The target was a protein containing a GntR-type helix-turn-helix domain, a fold known for binding DNA. The site comprised its N-terminal strand, a neighbouring helix and loop, and part of a later helix.

Target sequence: MVEFRIDRSSGLPAYLQLVRQVREALRLGWLGPGDRLPTVRDVVRSGGVNANTVLKAYRELELSGLVEARQGSGTFVKAGLGSTAPEVMDALRARLAEWVREAREAGLDEEDIDALVRSVVTAGKTEGEGVAVG

The starting design was a 78-residue minibinder: SPPIIFVARNRVVALTDGGVMQVNLRQFKNPEELRRQVAEYRRLAERAKSEDERQRYLGLARGIELHLELLAEEAAAQ

Co-folded model of the target and the binder:
């Protein structure tokens, strides 16, 4: 089950926001094969979006092979996006969260953190520890 | 702003811009224990130090309520 969050000020179409939230959950291991998505009606009620938006999002996920509609039963996750065990992802997230706290204490704002993390991710090769400490 | 909530794989996850909280549902034996945990998360939300933390606790409480609804639906279908 998912309760989506729609940001109407973001400029991103609502249906893409729904798609991205499902894909992110699949990458992070919060959703996986066999899990059920909320019904179109449930999303309309909780998300403040119209049914056509939800149907468009679910169709895109289905065309991508990530979910499947089951007659009379709802829409289910068919395939995951990550191969990493959920407990490994949880441990890595906890370590990253601690680093983010330290970065904020050092005075970095969100743009600084984003730039730093991106530079490490895009680096061709790295020896030793992660992104610059201090 | 409200949290994104995931209820799956024996856990509830509440995500906001400021962080994530989660709880493992396997540690609870019955719906009454789940209801007590909902009450505790709502109480913790009242004492939270930031709005973002408050929303994460409320998200955990809401996620357990969604889980309870699913359990009730399964029981009624028997």
């Amino acid at each position: 089950m998912v309760e989506f969050r729609i940001d109407r000020s973001s400029g991103l179409p609502a249906y893409l926001q729904l798609v991205r939230q499902v894909r992110e959950a699949l990458r992070l291991g919060w959703l996986g094969p066999g899990d059920r998505l909320p019904t179109v009606r449930d999303v309309v009620r909780s998300g403040g979006v119209n049914a056509n938006t939800v149907l468009k999002a679910y169709r895109e996920l289905e065309l991508s092979g990530l979910v499947e509609a089951r007659q009379g039963s709802g829409t289910f996750v068919k395939a995951g996006l990550g191969s990493t065990a959920p407990e490994v992802m949880d441990a890595l997230r906890a370590r990253l969260a601690e680093w983010v706290r330290e970065a904020r204490e050092a005075g970095l704002d969100e743009e600084d953190i984003d730039a730093l993390v991106r530079s490490v991710v895009t680096a061709g090769k790295t020896e030793g520890e992660g992104v610059a400490v201090g | 702003s409200p949290p994104i909530i995931f209820v799956a794989r024996n856990r509830v996850v509440a995500l906001t811009d400021g962080g994530v909280m989660q709880v493992n549902l396997r540690q609870f034996k019955n719906p009454e224990e789940l209801r007590r945990q909902v009450a505790e998360y709502r109480r913790l939300a009242e004492r939270a130090k930031s709005e973002d933390e408050r929303q994460r606790y409320l998200g955990l409480a809401r996620g357990i309520e969604l889980h309870l609804e699913l359990l009730a639906e399964e029981a009624a279908a028997q």

No binding was measured, and every structure and outcome described here was computed.

The binder's first strand paired with the target's N-terminus, Ile5 and Val7 forming backbone hydrogen bonds with target Glu3 and Met1, respectively. Side chains from three binder strands gathered around target Trp30.

## Mutant 1

Together, the binder mutations Ile4Thr, Ala8Gly and Asn24Asp made the modelled interaction far stronger, and all were carried forward. Thr4 only grazed target Arg5 and Gln21, against which isoleucine had packed, while Gly8 made little contact and Asp24 none that persisted. The gains lay elsewhere: binder Arg9 hydrogen-bonded to target Asp35, Arg11 met target Trp30, and Glu73 formed a salt bridge with target Arg36. The binder may have settled differently against this loop.

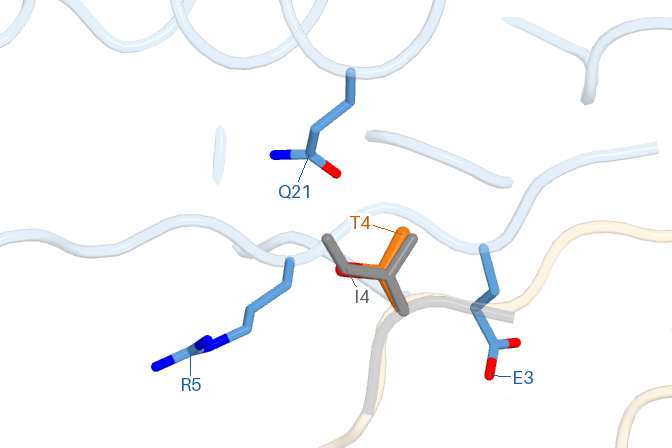
Ile4Thr is shown near target Glu3, Arg5 and Gln21, with the old side chain gray, the new one orange and target residues blue. Throughout, dashed lines are the polar contacts of just the one model drawn; the text follows the consensus of the predictions, so the two can differ.

## Mutant 2

With Ile5Val and Val13Ile, the design was predicted to bind far more weakly, and neither mutation was kept. The shorter Val5 preserved the backbone bond to target Glu3 but not the packing. Ile13 still touched target Trp30, whereas binder Arg11 no longer did, perhaps through crowding.

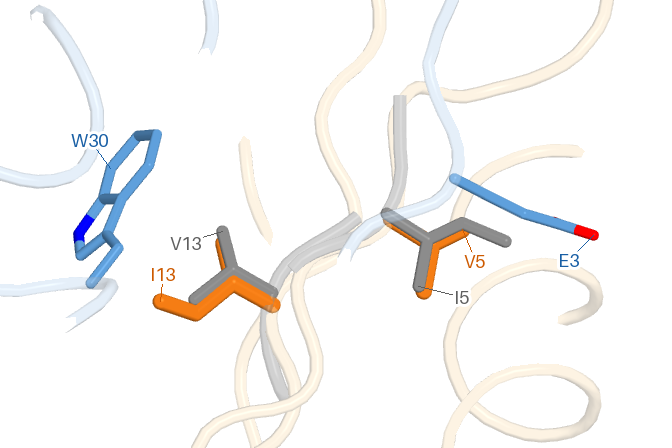
Ile5Val and Val13Ile are shown with target Glu3 and Trp30.

## Mutant 3

Arg9Asn and Leu15Gln strengthened the modelled interaction and joined the best design so far. Asn9 retained the backbone hydrogen bond to target Asp35 but gave up arginine's bond to target Pro33. Gln15 rested against target Trp30, which leucine had only brushed, so fuller coverage of the ring may have helped.

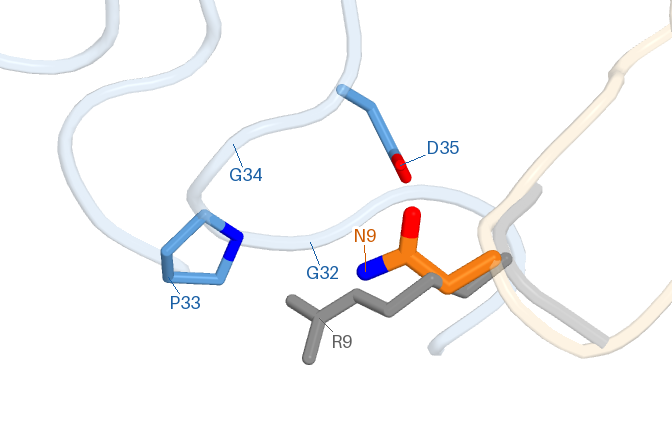
Arg9Asn appears beside target Gly32, Pro33, Gly34 and Asp35.

## Mutant 4

Combining Phe6Val, Val20Ile and Leu70Val gave much weaker predicted binding, and the mutant was discarded. Val6 reached the same target residues (Val2, Ala25, Trp30 and Leu31) but probably filled this hydrophobic pocket less completely. Position 20 also lost contact with target Arg93, and position 70 with target Met1.

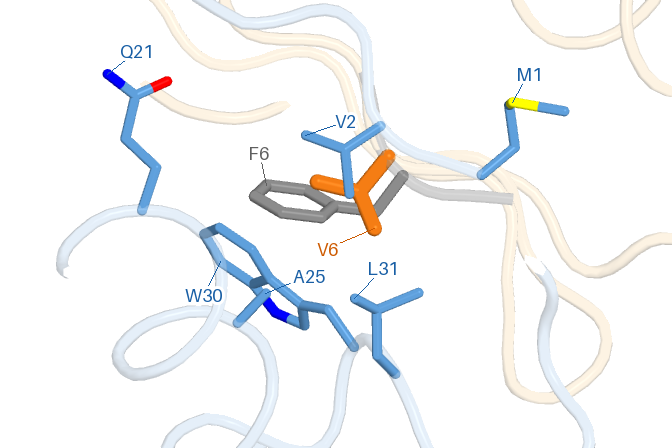
Phe6Val is shown among target Met1, Val2, Gln21, Ala25, Trp30 and Leu31.

## Mutant 5

Arg11Tyr, Val13Met and Arg62His greatly weakened the modelled interaction and were dropped. The binder could not be placed reliably. Its two arginines had formed salt bridges with target Asp90 and Glu3, which tyrosine and a mostly neutral histidine were unlikely to replace.

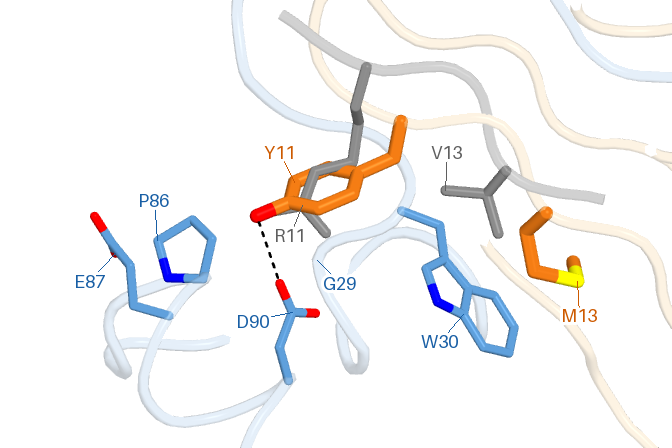
Arg11Tyr and Val13Met appear with target Gly29, Trp30, Pro86, Glu87 and Asp90.

## Mutant 6

Glu73Gln left predicted binding essentially unchanged and was not adopted. At this position on the binder's second helix, the salt bridge with target Arg36 became a hydrogen bond, suggesting that a neutral polar partner sufficed.

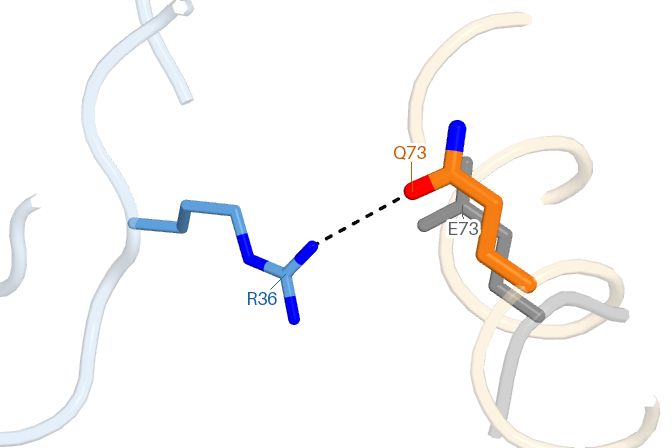
Glu73Gln is shown with target Arg36.

## Mutant 7

The mutant carrying Ile5Lys, Arg11Glu and Val20Leu was predicted to bind much more weakly and was set aside. No dependable arrangement of the complex emerged. Glutamate at position 11 may have repelled target Asp90, although packing against target Glu3 (position 5) and Trp30 (position 20) could also have suffered.

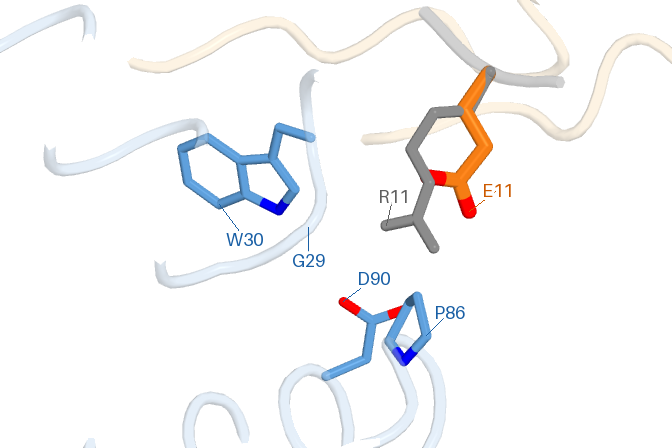
Arg11Glu, laid onto the earlier design's pose, is shown with target Gly29, Trp30, Pro86 and Asp90.

## Mutant 8

After Pro2Asp and Phe6Ile, the modelled interaction became far weaker, so neither was retained. Ile6 no longer reached target Ala25, again suggesting an underfilled pocket. New contacts, including a backbone hydrogen bond from Asp2 to target Arg5 and packing of binder Leu66 against target Met1, did not compensate.

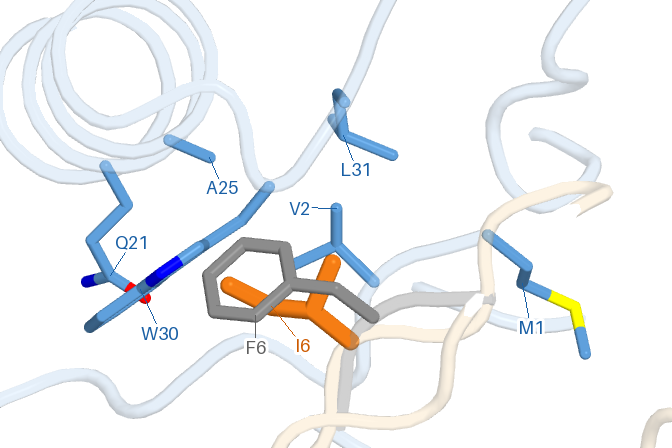
Phe6Ile appears among target Met1, Val2, Gln21, Ala25, Trp30 and Leu31.

## Mutant 9

Ile5Lys and Asp17Ser weakened predicted binding sharply and were rejected. The binder's placement became uncertain. Serine could not reproduce the salt bridge from the binder's loop to target Arg5, and lysine, despite a charge complementary to target Glu3, may have supported the strand less well than isoleucine.

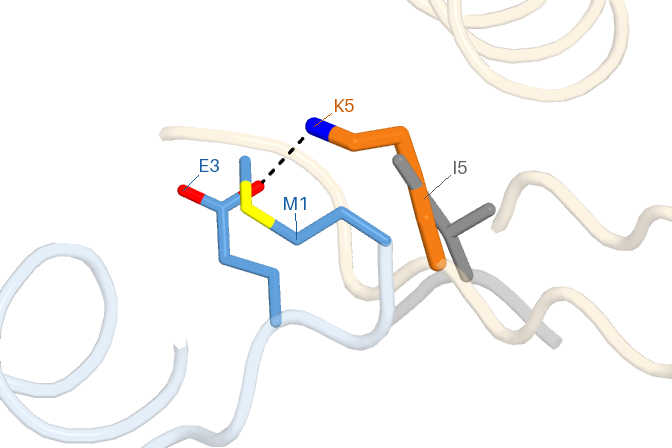
Ile5Lys is shown with target Met1 and Glu3.

## Mutant 10

The reversions Thr4Ile, Gly8Ala and Asn9Arg made the modelled interaction much weaker and were not kept. Ile4, Ala8 and Arg9 lay against target Gln21, Asp35 and Gly32, respectively, but position 9 lost its hydrogen bond to target Asp35. Binder Arg11 and Arg62 stopped packing against target Trp30 and Glu3, and the salt bridge to target Arg36 broke. Such scattered losses suggested that the whole binder had shifted.

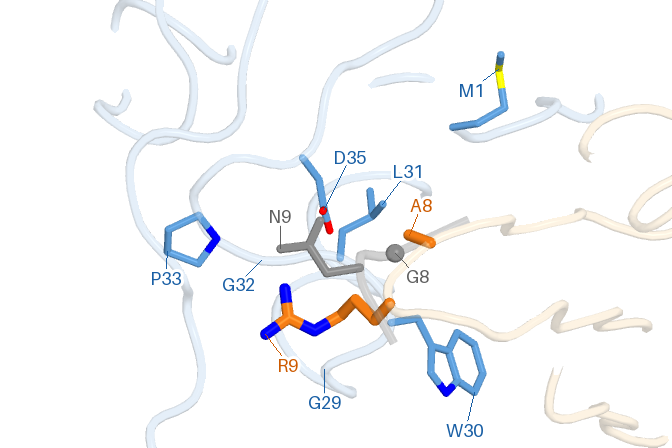
Asn9Arg and Gly8Ala appear with target Met1, Gly29, Trp30, Leu31, Gly32, Pro33 and Asp35.

## Mutant 11

With Arg11Trp, Val20Asp and Gln22His, predicted binding was far weaker, and the best design so far stood. The model gave no trustworthy complex. Plausible causes were the loss of the positive charge facing target Asp90 and the introduction of a carboxylate where Val20 had covered target Trp30.

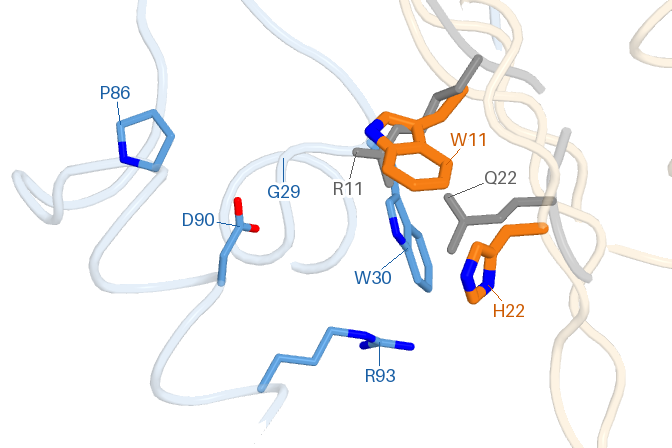
Arg11Trp and Gln22His are shown with target Gly29, Trp30, Pro86, Asp90 and Arg93.

## Mutant 12

Arg62Glu alone greatly weakened the modelled interaction and was discarded. Arginine had reached from the binder's second helix to lie along target Glu3 and form a salt bridge. Glutamate instead brought two negative charges together, presumably turning attraction into repulsion.

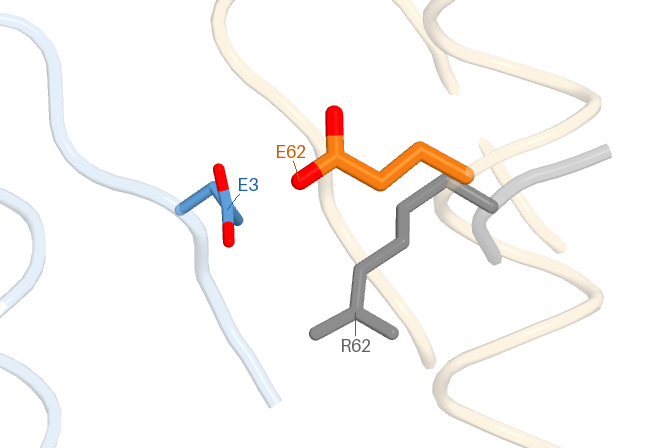
Arg62Glu appears beside target Glu3.

## Mutant 13

With Thr4Ile alone, the design was predicted to bind more tightly and became the best design so far. Isoleucine packed against target Arg5 and Gln21, which threonine had merely skimmed, probably using their nonpolar carbons. This suggested that the outcomes of mutants 1 and 10 had come from their other mutations.

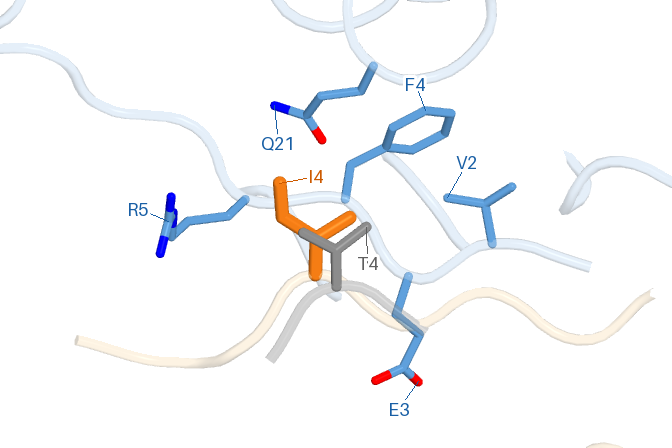
Thr4Ile is shown with target Val2, Glu3, Phe4, Arg5 and Gln21.

## Mutant 14

Pro2Glu, Ile5Asn and Phe6Tyr produced a far weaker modelled interaction and were dropped. Glu2 lost proline's packing against target Arg5. Asn5 added a hydrogen bond to target Glu3, but binder Arg62 ceased to pack there. Tyr6 kept the pocket contacts, although burying its hydroxyl may have been costly.

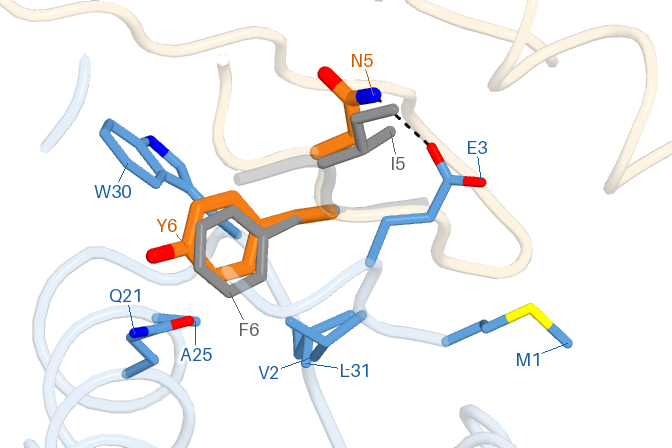
Phe6Tyr and Ile5Asn appear with target Met1, Val2, Glu3, Gln21, Ala25, Trp30 and Leu31.

## Mutant 15

The Arg11Val mutant was predicted to bind more weakly and was not retained. Valine still touched target Trp30, but the salt bridge with target Asp90 disappeared, as did a hydrogen bond from binder Asn9 to target Gly29. Packing alone apparently could not replace arginine's reach and charge.

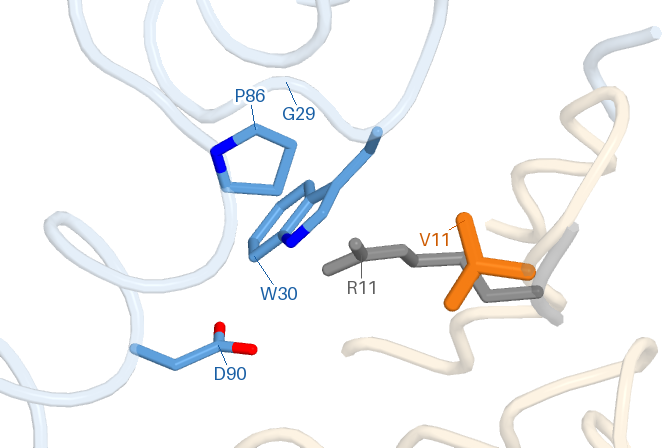
Arg11Val is shown with target Gly29, Trp30, Pro86 and Asp90.

## Mutant 16

Pairing Gly8Ala with Val13Ile made the modelled interaction much weaker, and neither was adopted. Their own contacts hardly changed, yet binder Asn9 lost its bond to target Gly29, and binder Arg11 and Arg62 lost their packing against target Trp30 and Glu3. The added bulk may have disturbed the fit, though neither mutation was tested alone.

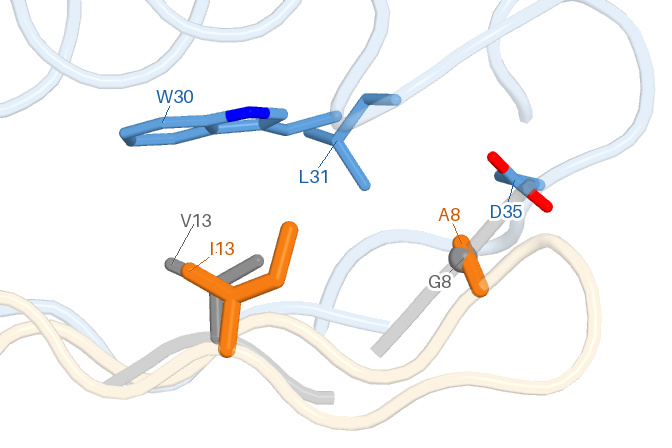
Gly8Ala and Val13Ile appear with target Trp30, Leu31 and Asp35.

## The resulting design

Mutant 13 was the best overall and was predicted to bind far more tightly than the starting design, from which it differed by Ala8Gly, Arg9Asn, Leu15Gln and Asn24Asp.

Final sequence: SPPIIFVGNNRVVAQTDGGVMQVDLRQFKNPEELRRQVAEYRRLAERAKSEDERQRYLGLARGIELHLELLAEEAAAQ

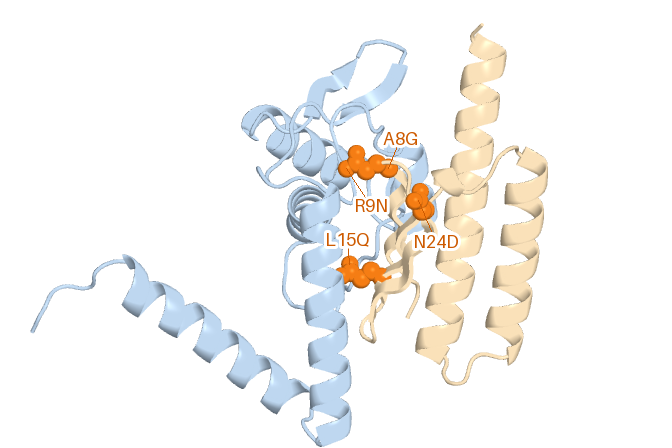
The final complex is shown with the target pale blue, the binder pale orange and side chains that differ from the start as orange spheres.

The predictions favored a binder strand paired with the target's N-terminus, with isoleucine at positions 4 and 5 and phenylalanine at 6, in the pocket of target Val2, Ala25, Trp30 and Leu31. They also favored binder Gly8 and Asn9 beside the target's loop, and Val13, Gln15 and Val20 around target Trp30. Except for Ile4, these preferences rested on combined mutations.

Single mutations supported arginine at binder positions 11 and 62, opposite target Asp90 and Glu3, while either glutamate or glutamine at 73 suited target Arg36. Binder Asp17 complemented target Arg5, but was never changed alone. On this computed evidence, the changes to avoid were removing or reversing the two arginine charges and, less certainly, shrinking or hydroxylating Phe6, replacing Ile5 or Val20, and adding bulk at positions 8 and 13.